The target is ComE operon protein 2 from Oligella, possibly one domain of it: MATETRELNKVRKFLKFIPTAEGLAEQSKDPSTKVGAIALDDDFNVRSVGYNGFPRGVDDNEAYYEDRETKYKRISHAEMNVVAQAARTGVSINGCTLLLTSLFPCSTCTKILIQAGIRRILAPNVKMGDVWRHEWEISKQLCKEAKVRVYGYNPLNPKEVQVII
The reference at the outset is a 65-residue minibinder: SNLTLAQQQHVMLEEAQAAGLSAEEFRRQLRRFARRNASRMTAEDWRYYRFLMNAAPKILDGEAD

Folding the sequences together gives this model.
Amino acid sequence: MATETRELNKVRKFLKFIPTAEGLAEQSKDPSTKVGAIALDDDFNVRSVGYNGFPRGVDDNEAYYEDRETKYKRISHAEMNVVAQAARTGVSINGCTLLLTSLFPCSTCTKILIQAGIRRILAPNVKMGDVWRHEWEISKQLCKEAKVRVYGYNPLNPKEVQVII
Amino acid sequence: SNLTLAQQQHVMLEEAQAAGLSAEEFRRQLRRFARRNASRMTAEDWRYYRFLMNAAPKILDGEAD
Repeated sequence: MATETRELNKVRKFLKFIPTAEGLAEQSKDPSTKVGAIALDDDFNVRSVGYNGFPRGVDDNEAYYEDRETKYKRISHAEMNVVAQAARTGVSINGCTLLLTSLFPCSTCTKILIQAGIRRILAPNVKMGDVWRHEWEISKQLCKEAKVRVYGYNPLNPKEVQVII
Repeated sequence: SNLTLAQQQHVMLEEAQAAGLSAEEFRRQLRRFARRNASRMTAEDWRYYRFLMNAAPKILDGEAD
């Protein structure tokens, strides 16, 4: 109880960065889906950031965002871009907490986050459709095995936090 | 209604999920709701509006990130 309360209080401190992550999301050129992500250390220093978009230098004409199949193949996810930015700048995100403004990461992004040393993931927790729920079950199992803690926050009231893993 | 406008938007999402609406159909309904209520929308109501507009494809269409 006391240890769990201290952990949740720490999580709530990380969640104070939601407006910053939402501001990053607004940088995305995707007209329909804007996702922001921040990697924070245990002292609440911002170690890396990312938002979804086509990779650096890739043609980002609006027409490519309008065709769903083209966008899907060209987009780089916010979670992935956090790791790539850390690699590009040489700033380690080992041991960091990842804060997302969109749903929990897919299994591909989860694997990359684990390999980068992410220890905690915070994301909005809303009811998902069947396809996302299945994919999320895979991601949850990976996080459980890798001892990555996972928390869902209520986007209507971010002080409401659910322990997922 | 005793619900905030953000809470009413959440009910609209739940109804859209139950009805099997696409993200595009839900977004049209949400835009109409926001236009009708614009003078009463608080900063928190607009924040939740933006969250729903951004998340709808993943929630309703099952799109990957």
All structures and binding effects described here are computed predictions, not laboratory measurements, so whether any of these designs really binds is unknown.

The first step is R47V, and it ranks far worse than the reference. R47 sits on the binder's third helix, where its side chain forms a salt bridge with the target's E22 and hydrogen-bonds to the backbone of P155. With V47 the model finds no reliable placement at the site. Valine is uncharged and cannot answer E22, which probably accounts for much of the loss. R47 stays.

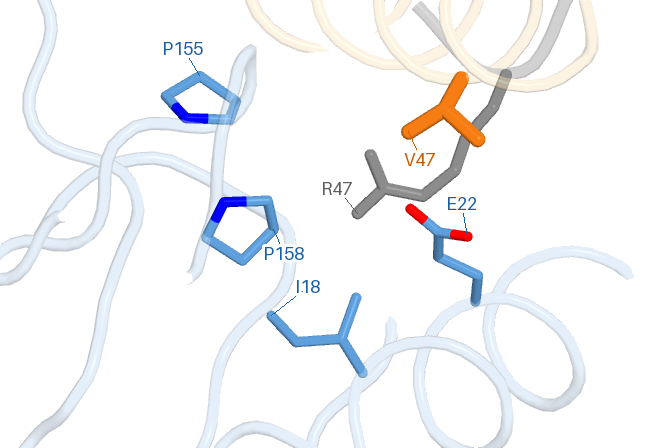
R47V, with the old side chain in gray, the new one in orange and the target's I18, E22, P155 and P158 in blue. These views use one predicted model apiece and draw its polar contacts as dashes; the discussion ignores those that don't recur across predictions.

The second step makes two replacements on helix 3, Y48W/F51W, and is computed to be strongly unfavorable. In the reference, Y48 lies against the target's P155 and L156, while F51 covers P124, V126 and P155. Neither tryptophan is placed with confidence. Tryptophan is larger than either residue it replaces, so crowding is a plausible cause, but the pair cannot show which change matters more. The reference is unchanged.

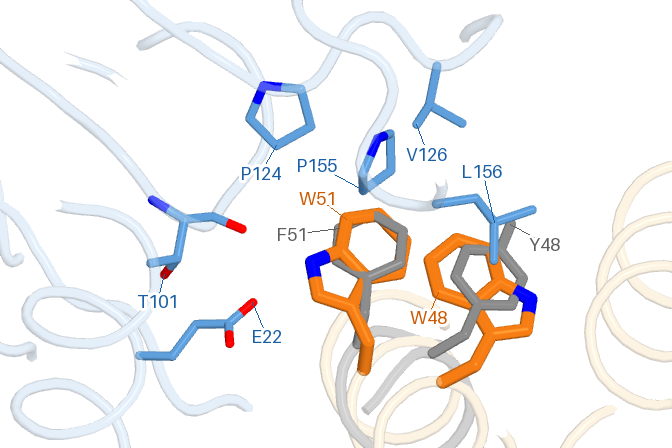
Y48W/F51W, drawn with the target's E22, T101, P124, V126, P155 and L156.

Next comes Y48F/A64G, which ranks worse. F48 keeps the contacts of Y48 with the target's P155 and L156, and G64, in the loop after helix 3, touches the target only lightly, as A64 does. The contacts therefore don't explain the drop. Phenylalanine lacks tyrosine's hydroxyl and glycine makes a loop more flexible; either could contribute. Both replacements are dropped.

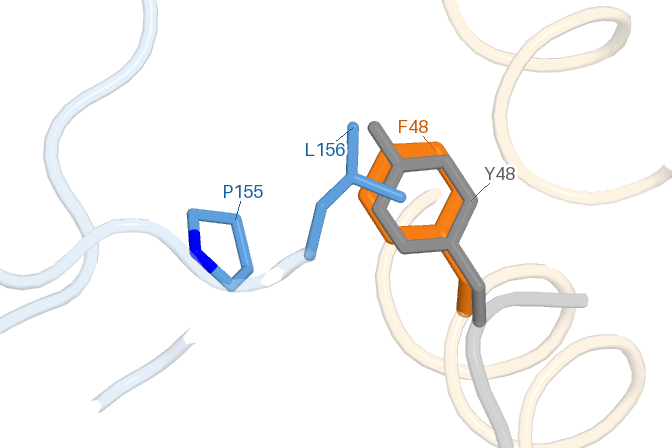
Y48F, drawn with the target's P155 and L156.

Y48M, tested alone, is predicted to be highly deleterious. Y48 packs against the target's P155 and L156, whereas M48 leaves the model without a trustworthy pose. Methionine is hydrophobic but flexible and not aromatic, which suggests that a greasy side chain is not enough here and that the flat ring matters. Y48 remains in the reference.

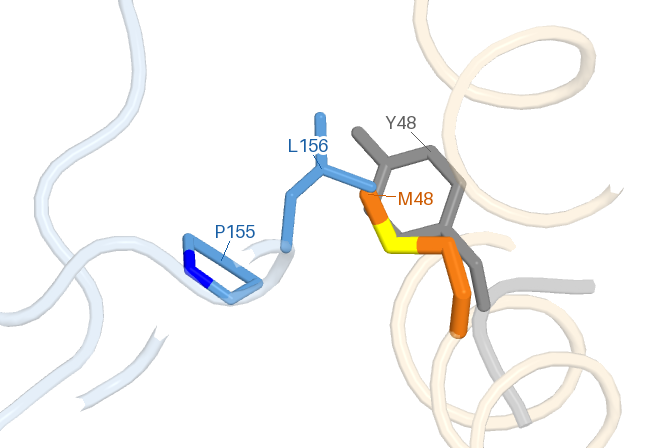
Y48M, drawn with the target's P155 and L156.

The step A38R/M53R ranks better than the reference and is carried forward. R38, on helix 2, has no lasting contact with the target, and neither did A38. On helix 3, M53 only grazes the target's S32, while R53 forms a salt bridge with E26. Opposite charges meeting at E26 offer a likely reason, though the two replacements are not separated here.

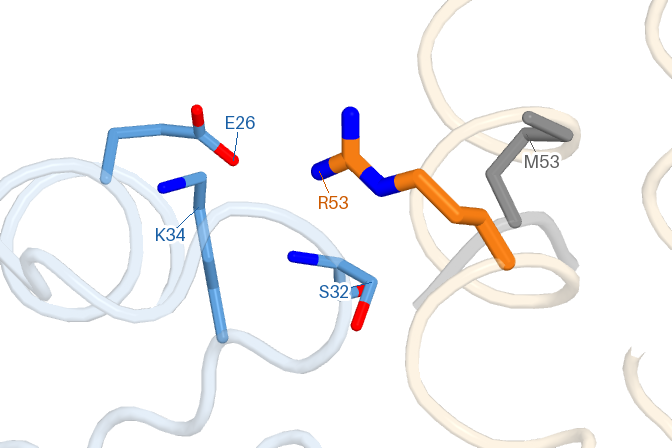
M53R, drawn with the target's E26, S32 and K34.

With R38 and R53 in the reference, N54P is computed to be strongly unfavorable. The side chain of N54, on helix 3, hydrogen-bonds to the backbone of the target's K34. P54 loses that bond and rests on T33 instead. Bonds made by Q17 and R27 disappear too, as does the R53 salt bridge with E26, while A55 gains a contact with L103. Proline fits poorly within a helix, so a disturbed helix 3 may underlie these wider losses. N54 is kept.

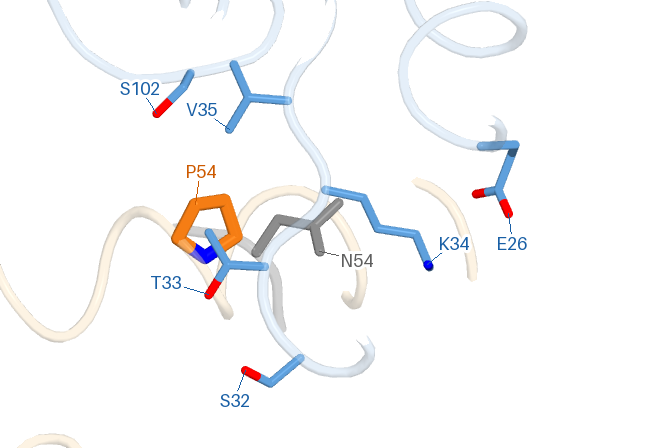
N54P, drawn with the target's E26, S32, T33, K34, V35 and S102.

Y48L/P57R, both on helix 3, ranks far worse. Y48 packs on the target's P155 and L156, and P57 lightly touches T33; neither new side chain is placed confidently. Leucine, like methionine, brings grease without a ring, which may be part of the problem, but the contribution of P57R is unknown. The reference stands.

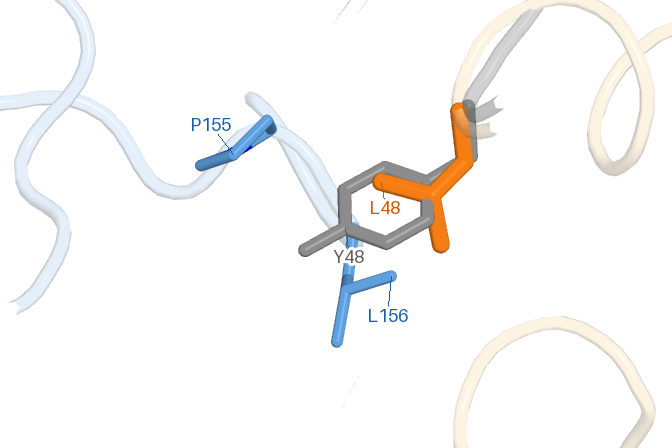
Y48L, drawn with the target's P155 and L156.

R47L/Y48I is predicted to be highly deleterious. It removes the arginine that pairs with the target's E22 and the tyrosine that covers P155 and L156, and the model settles on no dependable pose for L47 or I48. Losing the positive charge facing E22 is a reasonable partial explanation, although the two effects cannot be divided. Both original residues stay.

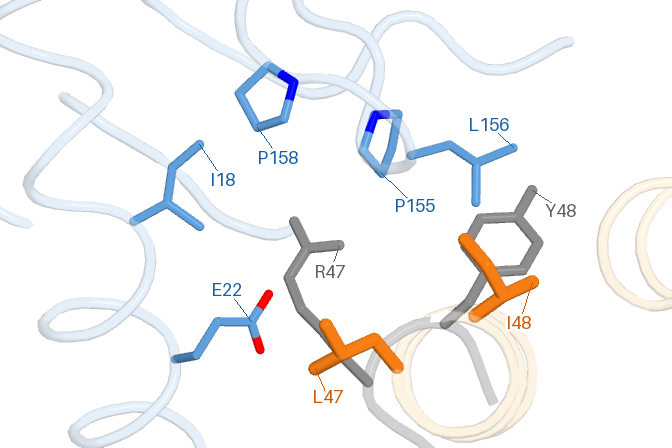
R47L/Y48I, drawn with the target's I18, E22, P155, L156 and P158.

Q7E/E63K ranks better, and both replacements enter the reference. On helix 1, E7 brushes the target's L156 much as Q7 does. In the loop after helix 3, E63 forms a salt bridge with R68, while K63 makes only slight contact with R68 and W132. Nearby, D65 gains contact with T33. Giving up a salt bridge would normally look costly, so the contacts don't explain this gain, nor can it be assigned to either replacement.

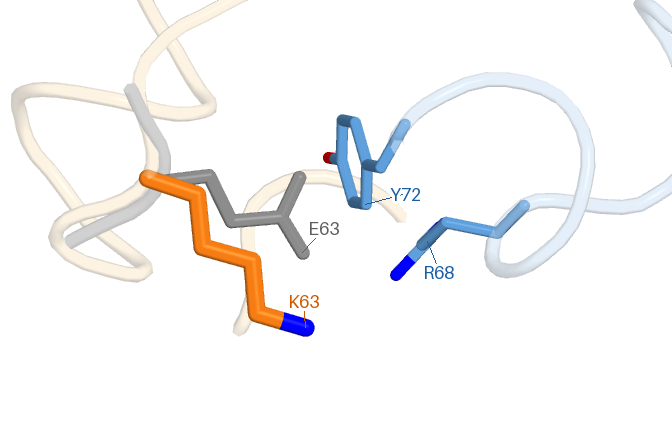
E63K, drawn with the target's R68 and Y72.

The step R53I/K63R is computed to be unfavorable. I53 gives up the salt bridge with the target's E26 and merely skims S32. R63 packs on Y72 but lies close to R68, which carries the same charge. The lost pairing with E26 is a likely contributor, though the replacements are tested only together. R53 and K63 remain.

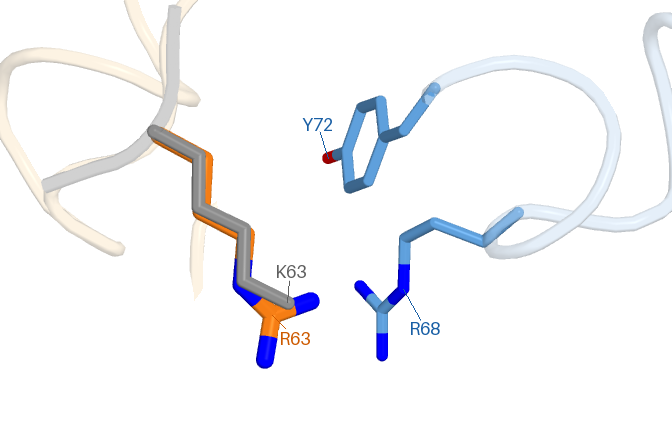
K63R, drawn with the target's R68 and Y72.

F51K/G62M ranks far worse. F51, on helix 3, covers the target's P124, V126 and P155, and G62, in the following loop, lightly touches V131 and W132. Neither K51 nor M62 has a confident placement. A charged lysine suits a greasy patch poorly, which may explain part of the result; the share due to G62M is unresolved. The reference keeps F51 and G62.

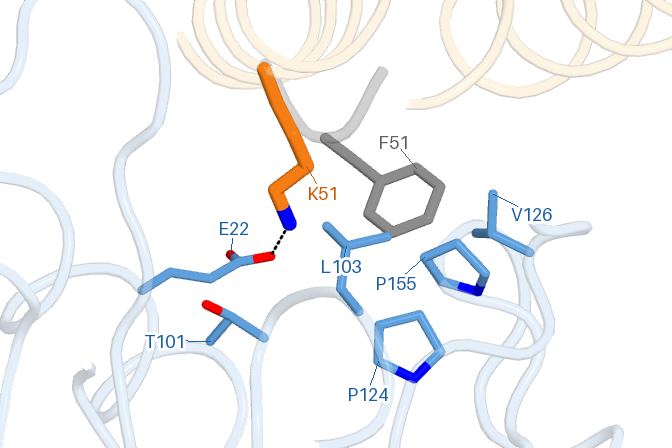
F51K, drawn with the target's E22, T101, L103, P124, V126 and P155.

F51I/N54T, again on helix 3, is predicted to be deleterious. I51 still packs on the target's P124 and P155 but loses V126. T54 keeps the side-chain hydrogen bond to the backbone of K34, and its packing narrows to T33. Elsewhere, H10 leaves L156, and Q17 and R27 lose bonds, while A6, R47 and R53 gain contacts. Isoleucine is smaller than phenylalanine and has no ring, so it may cover the patch less fully. Neither replacement is retained.

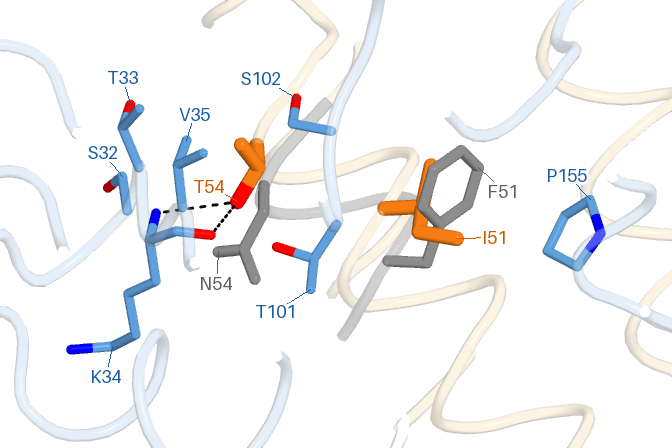
F51I/N54T, drawn with the target's S32, T33, K34, V35, T101, S102 and P155.

R53L alone ranks far worse than the reference. R53 holds a salt bridge with the target's E26, whereas L53 has only a slight contact with S32. Because nothing else changes, this loss belongs to position 53, and the missing positive charge is its most direct explanation. R53 stays.

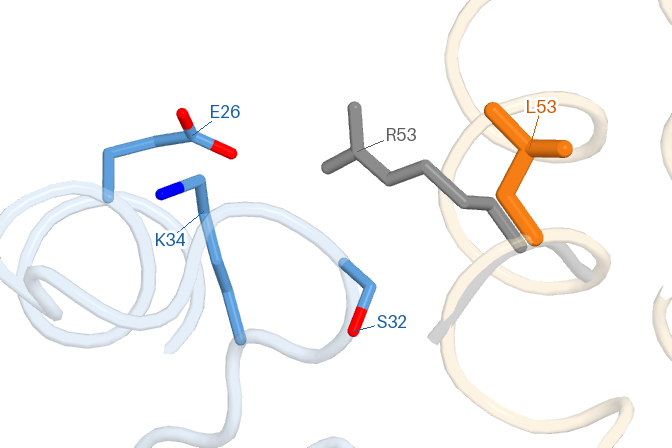
R53L, drawn with the target's E26, S32 and K34.

R53K/A55Y, on helix 3, is computed to be unfavorable. K53 keeps arginine's positive charge but not its salt bridge with the target's E26. Y55 gains a good deal: it packs on T33, T101 and S102, and its side chain hydrogen-bonds to T101 and to the backbone of K34. N54 and K58 also gain bonds, while R27 loses one to T33. Those additions evidently don't make up the difference, and the lost salt bridge may be one reason. The reference is unchanged.

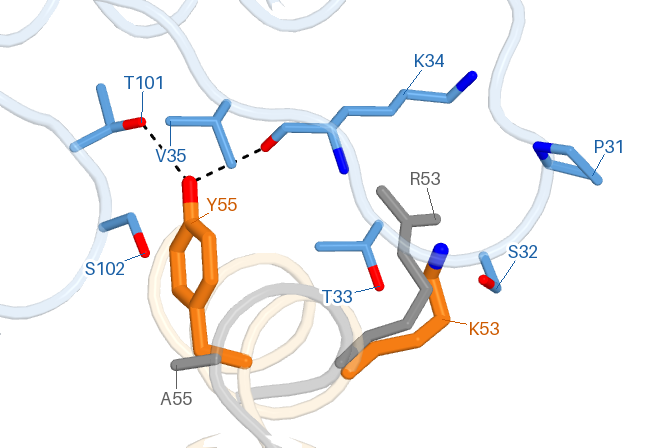
R53K/A55Y, drawn with the target's P31, S32, T33, K34, V35, T101 and S102.

Y48M/D65W is predicted to be highly deleterious. This time M48 is placed, and it still packs on the target's P155 and L156. At the binder's tail, D65 pairs with K71 and bonds to T33; W65 gives up both and packs on H77. R50 and R53 gain contacts with E26 and K34. Losing the acid's charge beside K71 may hurt, but M48 is also unfavorable by itself, so the blame cannot be apportioned. Both replacements are rejected.

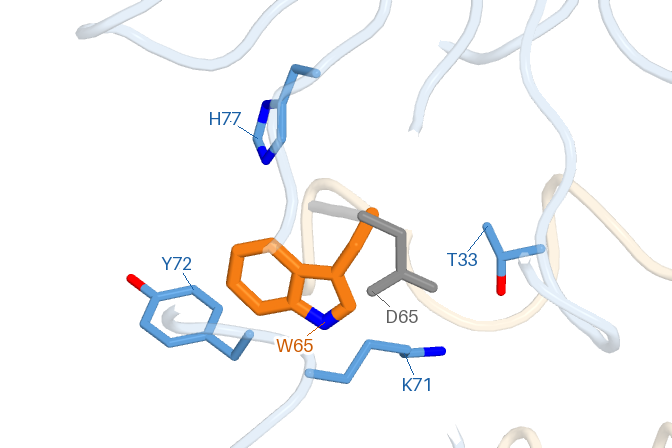
D65W, drawn with the target's T33, K71, Y72 and H77.

I59P ranks far worse. I59, near the end of helix 3, packs on the target's L103 and V126, and its backbone hydrogen-bonds with that of G129. P59 has no reliable pose. Proline tends to break helices and cannot supply a backbone N–H, a likely handicap here. I59 remains.

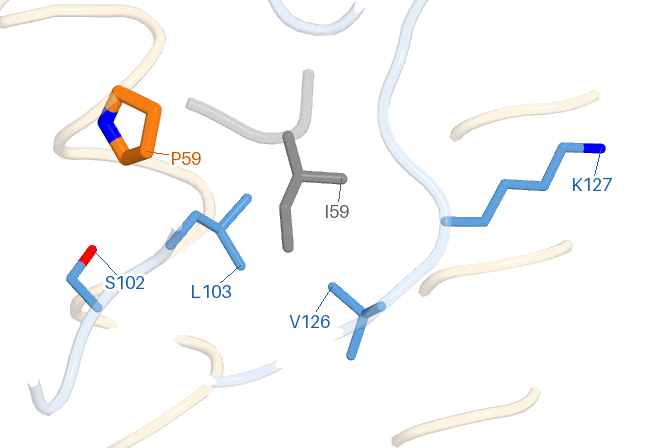
I59P, with the variant laid onto the earlier design's pose and the target's S102, L103, V126 and K127 shown.

At the same position, I59L ranks better and becomes part of the reference. L59 keeps the packing on the target's L103 and V126 and the backbone bond with G129. The neighboring K58 gains a backbone bond with G129, while D65 loses its packing on T33. Leucine is as greasy as isoleucine but differently branched, so a slightly better fit is plausible.

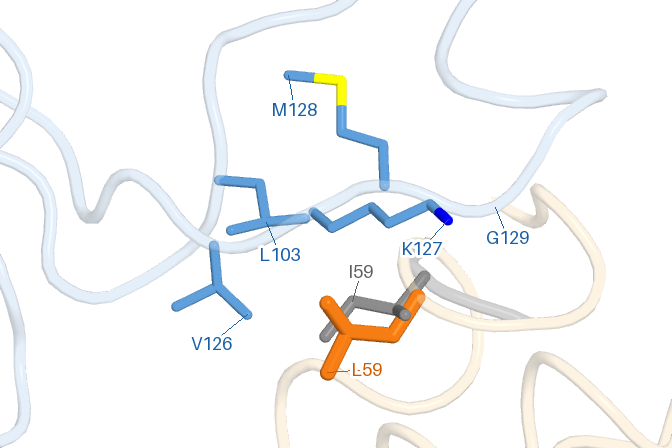
I59L, drawn with the target's L103, V126, K127, M128 and G129.

H10L, on helix 1, is computed to be strongly unfavorable. H10 packs on the target's L156, but L10 keeps no lasting contact. K58 and L59 also lose their backbone bonds with G129, though Q17, K58 and L59 pick up other contacts. Leucine is not aromatic, and the loss of the histidine ring against L156 may be what counts. H10 stays.

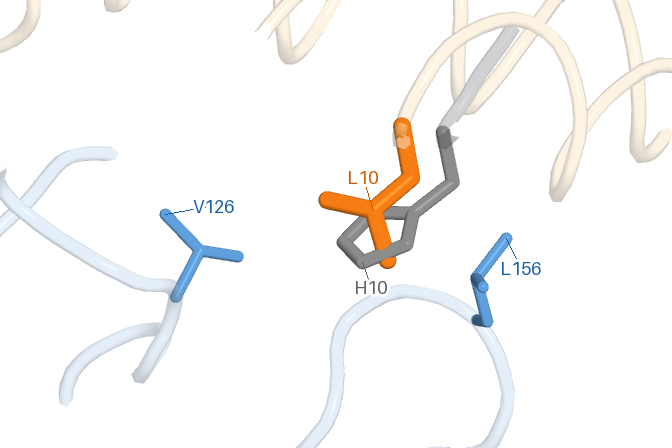
H10L, drawn with the target's V126 and L156.

D65E, at the binder's tail, is predicted to be neutral. D65 lightly touches the target's T33; E65 does the same and also reaches R68 and K71. Both side chains are acidic, which fits the lack of any clear change. The reference keeps D65.

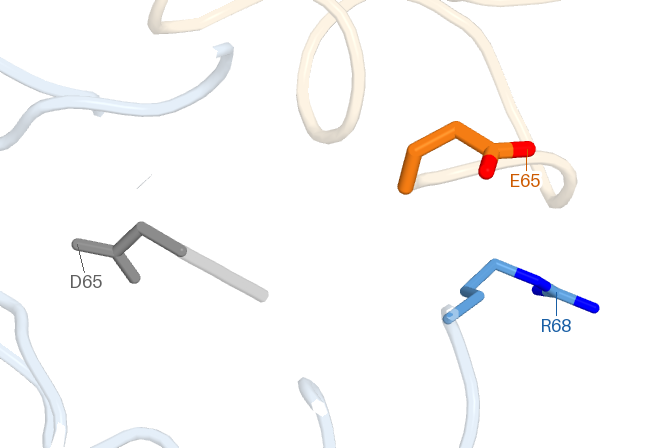
D65E, with the old binder laid onto the new pose and the target's R68 shown.

The best design overall is the reference that carries Q7E, A38R, M53R, I59L and E63K, and it ranks far better than the starting binder: SNLTLAEQQHVMLEEAQAAGLSAEEFRRQLRRFARRNRSRMTAEDWRYYRFLRNAAPKLLDGKAD

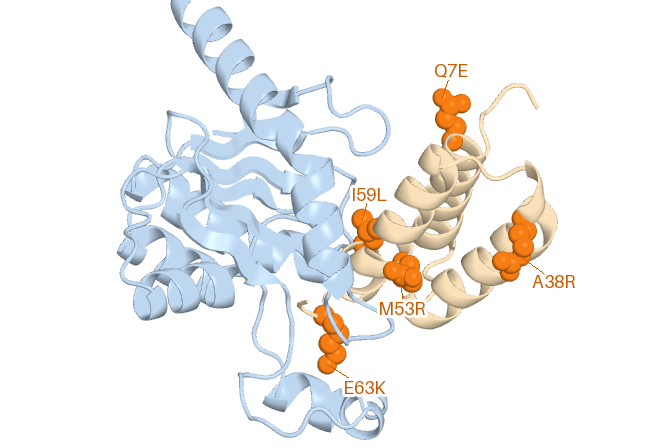
The whole final complex, with the target in pale blue, the binder in pale orange and the side chains that differ from the start as orange spheres.

The predictions favor a binder whose third helix carries most of the interface. Positions 47 and 53 want arginine, facing the target's E22 and E26; uncharged replacements fare badly at both, and lysine at 53, tested alongside A55Y, loses the salt bridge. Position 48 wants tyrosine against P155 and L156: methionine fails alone, and the other replacements fail in company. Phenylalanine looks best at 51, over P124, V126 and P155, though every alternative there came with a second change. Position 54 favors asparagine, bonded to the backbone of K34, and position 59 favors leucine against L103 and V126. On helix 1, H10 should keep its place on L156.

Proline within helix 3, at 54 or 59, is best avoided, as is trading the arginines at 47 and 53 for greasy side chains. An acid at 65 appears interchangeable with another acid. The benefits of Q7E, A38R and E63K remain uncertain, since each arrived with a partner. Finally, more contacts do not guarantee a better prediction, as R53K/A55Y shows.